# Side-chain changes in a minibinder against PYL9

The starting design is a 68-residue helical minibinder that lays its second helix against the plant abscisic acid receptor PYL9, with its fourth helix supporting one edge of the interface.

Target sequence: MEAQNMRRHHRHQASERQCSSTVVKHIKAPVDIVWSLVRRFDQPQKYKPFISRCTVQGDLKIGSVREVNVKSGLPATTSTERLELLDDQKHILGVKFVGGDHRLKNYSSIITVHPEIIDGRPGTLVVESFVVDVPDGNTEEETCYFVNALINCNLKSLADVSERMAMHVPVVV

Starting binder: MPLDELERLMELLKRKVKEGELTLMEAELALRWFLFQKDPEVIRSSPRFSGFSYRELIKAFRELVKRN

Computed backbone of the complex, before any changes:
């Protein structure tokens, strides 16, 4: 049931002018810690290394829009992104890009996190998939190559942050 | 010969890695982002990298940083 549900949410129907892919990361931290970072639609900078600032107007509900500022020195400066799905029971986050200067048109992504055992200890399987338009002047391979690299970089940072959090368990006084 | 735009970016990113401002992975992503956002003619107009694919450019950058 869980594997079947994972496949459902990561099934994207890409047209001929779109590309789609899936990235997987195994993280040595409990699912609750990893999800605590992923679920924060309003604070992607907590784990995404190229985000300097994020603002969300109003309450964090489906349809909420975040304004994301990219760190200086990169070719894009902003992204406007909408929360499409947040399921705290199933650990599902869905986001769509709706604006910005990044050339990722009609970008839609799903991230799911799943408990697993790694080396006899609680860990997390993270699955992130996307579909996006192939921009004029780029090939499908170039587009997926860039987006896969972006997701891999973000998930590497997610692993680093969440694994550090798992080691820094507060001492209850 | 003066450095073209692509060469200047690669040298800047290499410096940021050597100075600890970026990891190699982050610098490679920044280069991939530049290549994705720019007109493909920027590669063709580079005397050094004319005819390179995106993957060949990233591999060349990785070797540039690794050797120094």
């Amino acid at each position: 049931m869980e594997a079947q549900n994972m496949r459902r949410h990561h099934r994207h129907q890409a047209s001929e002018r779109q590309c789609s892919s899936t990235v997987v990361k195994h993280i040595k931290a409990p699912v609750d810690i990893v999800w605590s970072l992923v679920r924060r639609f309003d604070q992607p900078q907590k784990y995404k290394p190229f985000i300097s600032r994020c603002t969300v107007q109003g309450d964090l509900k489906i349809g909420s829009v975040r304004e994301v500022n990219v760190k200086s020195g990169l070719p894009a400066t902003t992204s406007t992104e909408r929360l499409e799905l947040l399921d705290d029971q199933k650990h599902i986050l869905g986001v769509k890009f709706v604006g910005g200067d990044h050339r990722l048109k009609n970008y839609s992504s799903i991230i799911t996190v799943h408990p697993e055992i790694i080396d006899g200890r609680p860990g997390t399987l993270v699955v992130e998939s996307f579909v996006v338009d192939v921009p004029d002047g780029n090939t499908e391979e170039e587009t997926c190559y860039f987006v896969n690299a972006l997701i891999n970089c973000n998930l590497k940072s997610l692993a680093d942050v969440s694994e550090r959090m798992a080691m820094h368990v507060p001492v209850v006084v | 010969m003066p450095l073209d735009e692509l060469e200047r970016l690669m040298e800047l990113l290499k410096r940021k890695v050597k100075e600890g401002e970026l990891t190699l992975m982050e610098a490679e992503l920044a280069l991939r982002w530049f290549l994705f956002q720019k007109d493909p003619e920027v590669i063709r107009s580079s005397p050094r990298f004319s005819g390179f694919s995106y993957r060949e450019l990233i591999k060349a950058f990785r070797e540039l940083v690794k050797r120094n």

Along helix 2, binder M25, E26, L29 and R32 cover target F50 and a target helix bearing Y145, F146 and C153. Binder W33, F36 and Q37 reach into the target loops around P75 and R103. From helix 4, binder Y54 and R55 meet target E141, E142 and Y145.

All structures and binding effects here are computed, and none has been tested experimentally. Each design modifies the running best, initially the starting binder.

## 1. W33L + F36Q

Binder W33 lies against target V70, L74, P75, A76 and F146. Binder F36 contacts target L104, P135, N138, T143 and F146, and its backbone hydrogen-bonds to R103. With both replaced, predicted affinity falls sharply.

The model cannot place this binder reliably, so there are no new contacts to interpret. Lost aromatic packing is a plausible cause, though this pair cannot show which ring matters more.

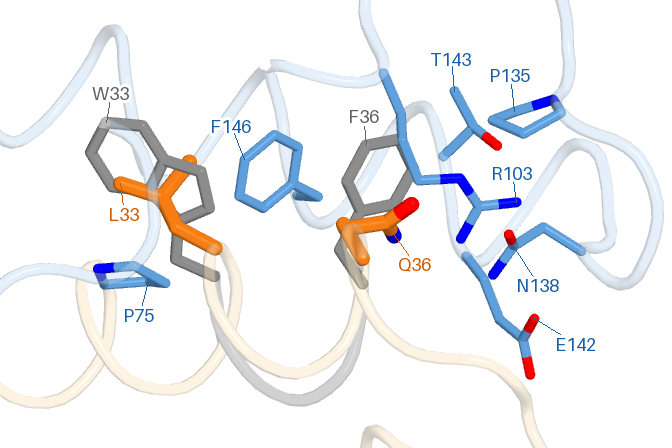
W33L + F36Q near target P75, R103, P135 and F146, with old side chains gray, new ones orange and target residues blue. Throughout, dashed lines are the polar contacts of just the one model drawn; the text counts only contacts that most of the models share.

## 2. R32L

Binder R32 hydrogen-bonds to target Y145 and rests against both Y145 and A149. Leucine here is predicted to be very helpful, and this design becomes the running best.

L32 keeps only the nonpolar contact with Y145, and binder Q37 loses its hydrogen bond to the backbone of target P75. The gain therefore comes despite fewer polar interactions. Probably this greasy patch prefers a compact hydrocarbon to a charged group that is costly to pull out of water.

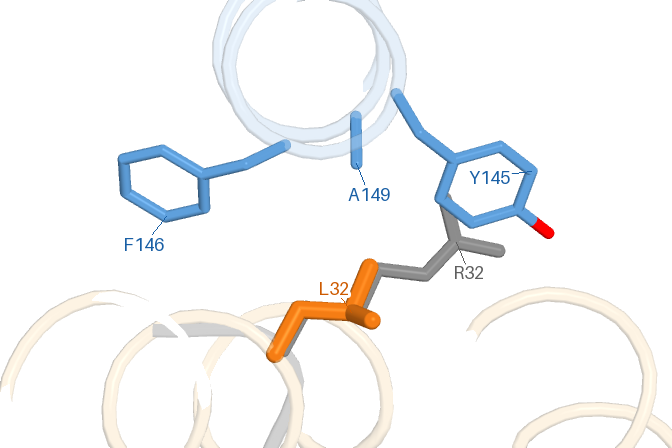
R32L beside target Y145, F146 and A149.

## 3. P40L + Y54V

Binder P40, in helix 3, grazes target G137. In the running best, binder Y54 hydrogen-bonds to target N138 and leans on E142 and Y145. The pair is predicted to be very harmful and is dropped.

L40 reaches target E142, and V54 still touches E142 and Y145 but cannot bond to N138. New salt bridges from binder R44 and R55 to target E142 and E141, respectively, do not compensate. The cost may come from losing the tyrosine, the proline's backbone constraint, or both.

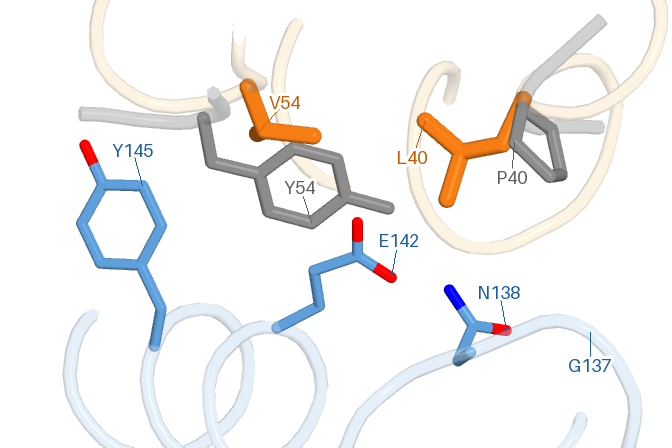
P40L + Y54V with target G137, N138, E142 and Y145.

## 4. L32V

Binder L32 sits against target Y145. Shortening it to valine leaves predicted affinity about level, so leucine stays.

V32 touches target Y145 and F146, and binder I58 gains Y145, while binder W33 and F36 lose packing against target V70 and R103, respectively. Either aliphatic side chain seems to satisfy this patch.

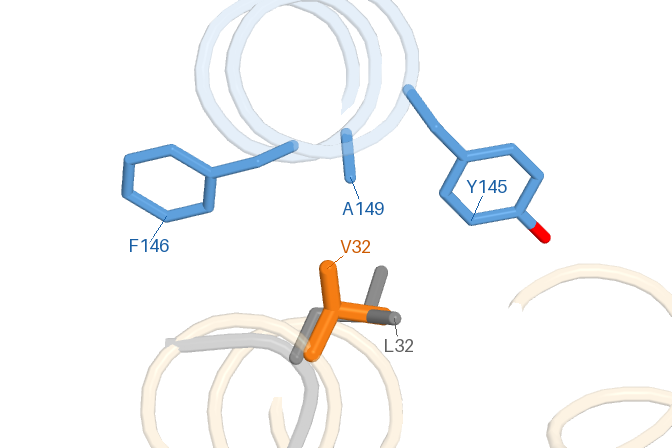
L32V next to target Y145, F146 and A149.

## 5. F34M + Q37Y

Binder F34 only brushes target P75. Binder Q37 contacts target P75 and R103 and hydrogen-bonds to the D101 backbone. Together the changes are predicted to be harmless, but they are not carried forward.

M34 settles onto P75. Y37 spreads across target P75, A76, H102, R103 and F146, bonding to the R103 backbone instead. Meanwhile binder W33 loses target A76, and binder F36 loses its packing with R103, so the larger ring may simply take over surface its neighbors were using.

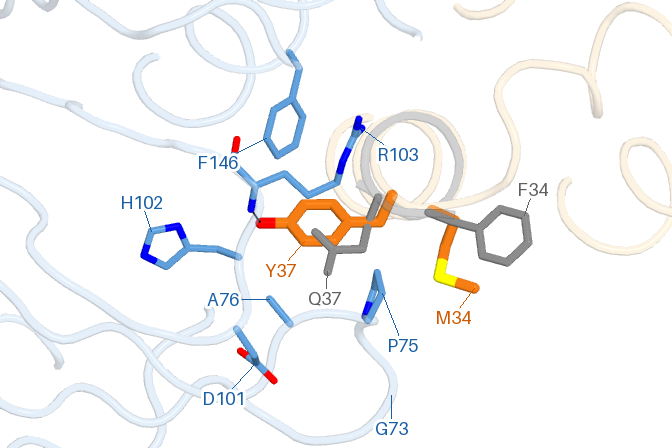
F34M + Q37Y among target P75, A76, D101, H102, R103 and F146.

## 6. F36E

The ring of binder F36 occupies a pocket lined by target R103, L104, P135, N138, T143 and F146. Predicted affinity falls with glutamate, and F36 is retained.

E36 preserves the backbone hydrogen bond to R103 but otherwise touches only F146, and binder Q37 also slips off R103. Glutamate likely underfills the pocket while placing a charge among nonpolar groups. Having an arginine nearby does not guarantee a salt bridge.

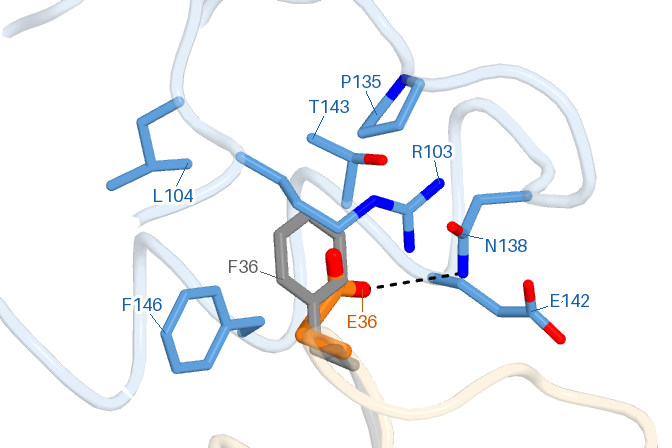
F36E amid target R103, L104, P135, N138, T143 and F146.

## 7. M25L + F36E

Binder M25 lies against target C153 and K156, at the opposite end of the interface from the pocket holding binder F36. This combination is predicted to be strongly harmful and is discarded.

E36 sheds the same contacts as before, while L25 keeps both of methionine's partners. The drop exceeds that for F36E alone, suggesting that M25L adds a cost in this background, though the contacts do not explain why.

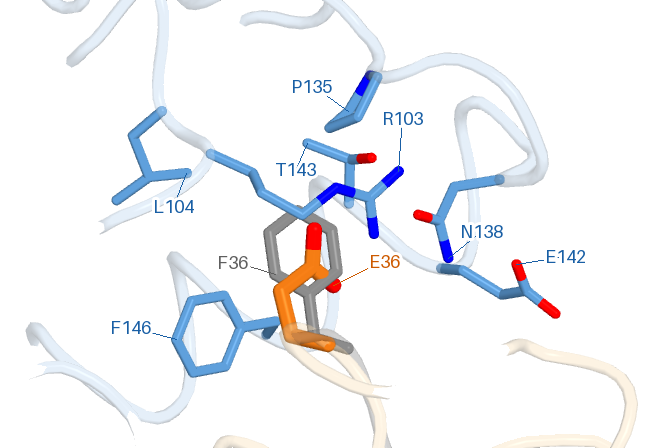
The F36E change of this pair, with target R103, L104, P135 and F146.

## 8. L12Y

Binder L12, in helix 1, has no consistent contact with the target. Tyrosine is predicted to be harmless, and the running best stands.

Y12 finds no steady partner either, presumably because the position is too far from the interface.

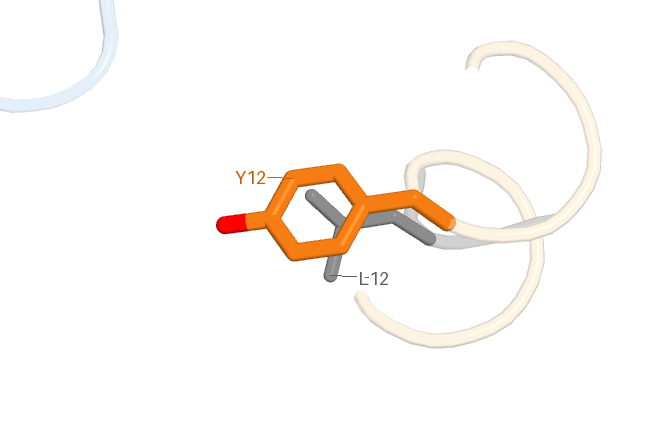
L12Y, with no target residue near enough to draw.

## 9. L29V + I58V

Binder L29 nestles among target F50, F146, A149, L150 and C153, while binder I58 in helix 4 skims Y145. Predicted affinity rises, and both valines join R32L in the running best.

V29 gives up F146 but keeps its other partners, and V58 remains marginal. Binder L32 now reaches target F146, and binder Q37 gains target H102. A smaller residue at 29 may let helix 2 seat better, but neither change is tested alone, so the credit belongs to the pair.

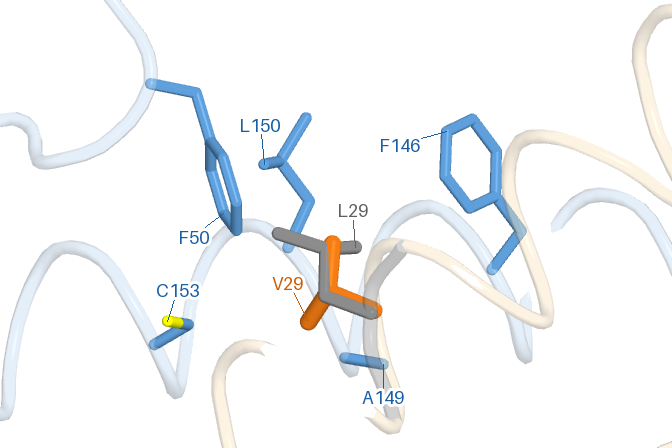
L29V surrounded by target F50, F146, A149, L150 and C153.

## 10. L12Y

The same helix 1 change is made on the updated running best, where binder L12 still lacks a stable target contact. Predicted affinity hardly moves, and leucine remains.

Y12 again stays clear of the target, consistent with a position that contributes little to the interface.

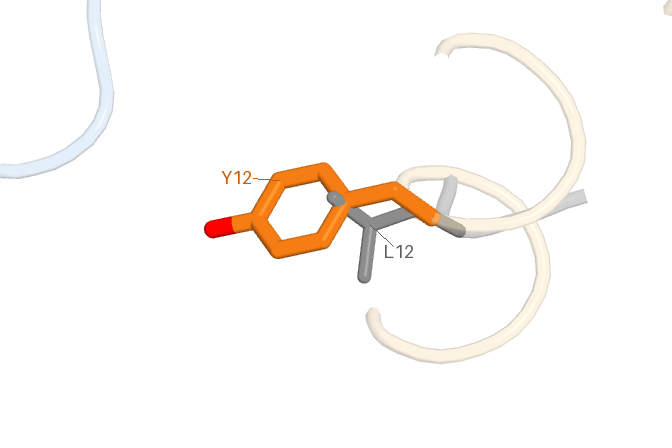
L12Y in the updated binder, with no target residue within drawing range.

## 11. L9Y

Binder L9, also in helix 1, makes no lasting contact with PYL9. The change is predicted to be neutral and is not kept.

Y9 does form a hydrogen bond to the backbone of target G73. A peripheral bond like this may do little more than replace one made with water.

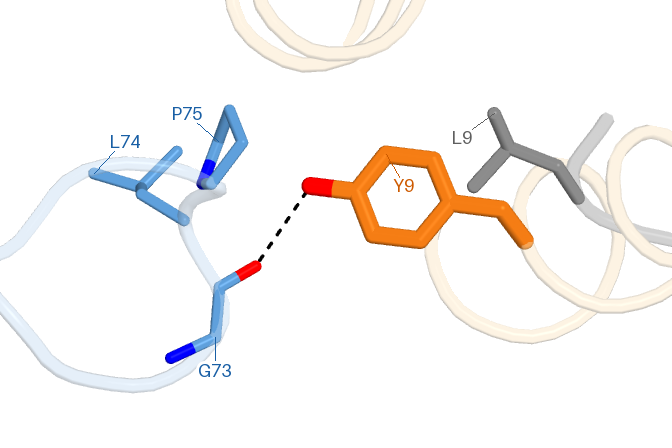
L9Y near target G73, L74 and P75.

## 12. F36P

Binder F36 fills its pocket between the target loops and F146, with its backbone bonded to target R103. Proline is predicted to be harmful, so the running best is unchanged.

P36 makes only glancing contact with target R103 and N138, and the hydrogen bond disappears. Binder W33 also shifts from target L74, P75 and A76 toward T77 and L150. The vacated pocket is the likely problem, perhaps compounded by proline distorting the helix.

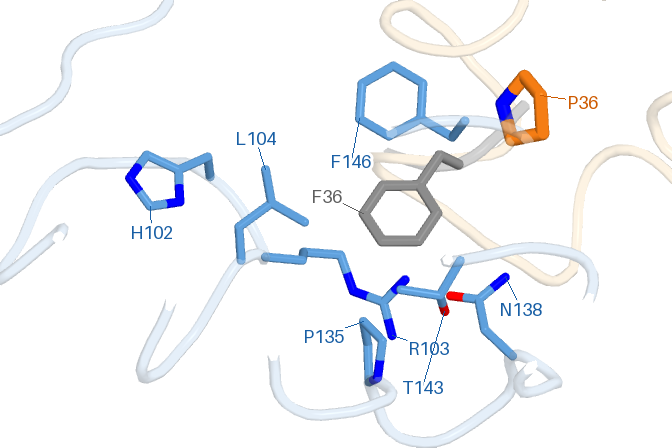
F36P with target R103, L104, P135, N138 and F146.

## 13. F36W

Binder F36, touching target R103, L104, P135, N138, T143 and F146, becomes tryptophan. Predicted affinity holds steady, and phenylalanine stays.

W36 retains those partners, adds target E142, and forms hydrogen bonds to T143 and, through its backbone, N138. However, binder Y54 loses its own bond to N138, and binder W33 loses target V70. The pocket appears to accept a larger aromatic, with gains and losses roughly cancelling.

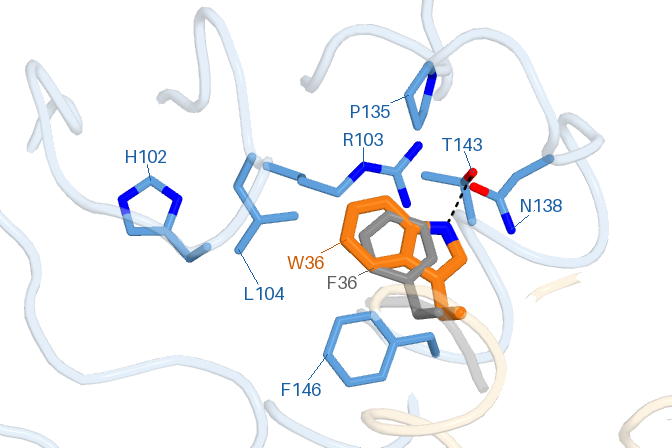
F36W among target R103, L104, P135, N138, T143 and F146.

## 14. F36Y

This change adds a hydroxyl to binder F36, whose ring sits by target L104, P135 and T143. It is predicted to be harmless, without displacing the running best.

Y36 keeps the pocket contacts and adds hydrogen bonds to target T143, N138 and the R103 backbone. The ring probably supplies most of the benefit, with the added bonds only repaying the cost of burying polar groups.

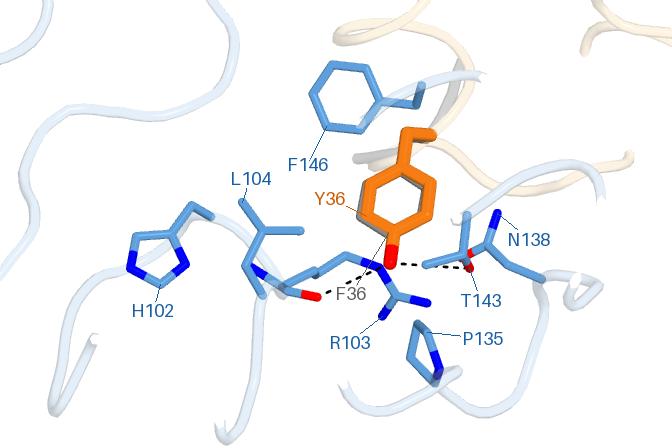
F36Y beside target R103, L104, P135, N138, T143 and F146.

## 15. W33S

Binder W33 now spans target F50, V70, L74, P75, A76 and F146. With serine, predicted affinity is about the same, and the change is not adopted.

S33 touches only P75 and F146, and binder Q37 loses target H102. The contacts do not explain this tolerance, which suggests that tryptophan contributes less than its broad footprint implies.

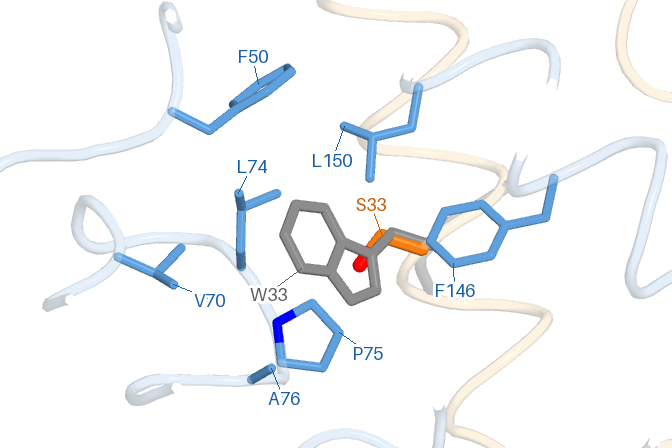
W33S facing target F50, V70, L74, P75, A76 and F146.

## 16. M25Q + W33M

Binder M25 contacts target C153 and K156, while binder W33 covers the nonpolar patch around target P75. The pair is predicted to be harmless, leaving the running best in place.

Q25 keeps only C153, and M33 retains target F50, L74, P75 and F146. Both flexible side chains seem to be adequate substitutes. The tolerance at 33 also points to F36Q as the likelier source of the loss in design 1, although it is never tested alone.

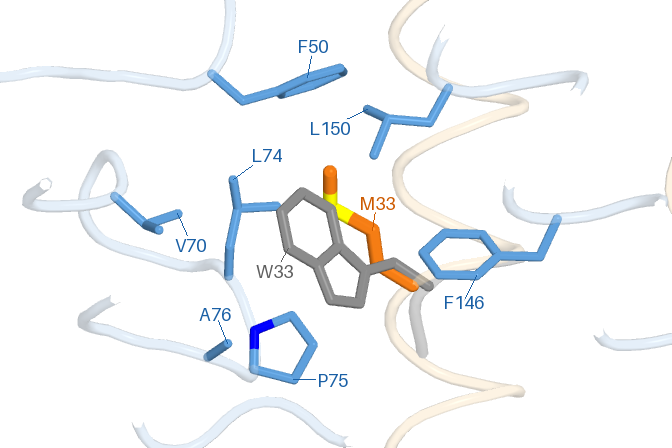
W33M with target F50, V70, L74, P75, A76 and F146.

## What PYL9 wants from a binder

The best overall is design 9, carrying L29V + R32L + I58V, with predicted affinity far above that of the start.

Final binder: MPLDELERLMELLKRKVKEGELTLMEAEVALLWFLFQKDPEVIRSSPRFSGFSYRELVKAFRELVKRN

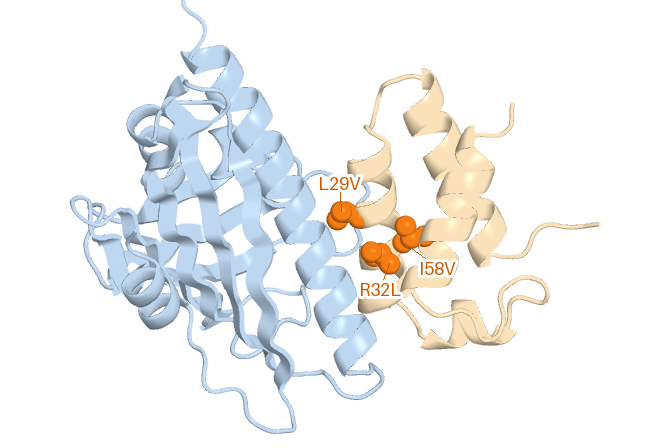
The whole final complex, with the target pale blue, the binder pale orange and the side chains changed by L29V + R32L + I58V as orange spheres.

The predictions favor an interface carried by binder helix 2. Position 36 needs an aromatic ring for the target pocket around L104, P135 and F146, and phenylalanine, tyrosine and tryptophan serve about equally. Position 32 does best with leucine or valine against target Y145. Valine at 29, facing target F50 and the adjacent helix, is favored when paired with valine at 58.

Binder position 33 is permissive despite its many contacts, and extra contacts from positions 9, 34 and 37 bring no clear predicted gain. The predictions argue against arginine at 32, glutamate or proline at 36, the P40L + Y54V pair, and possibly leucine at 25. Overall, they reward well-fitted nonpolar side chains more than additional hydrogen bonds or salt bridges.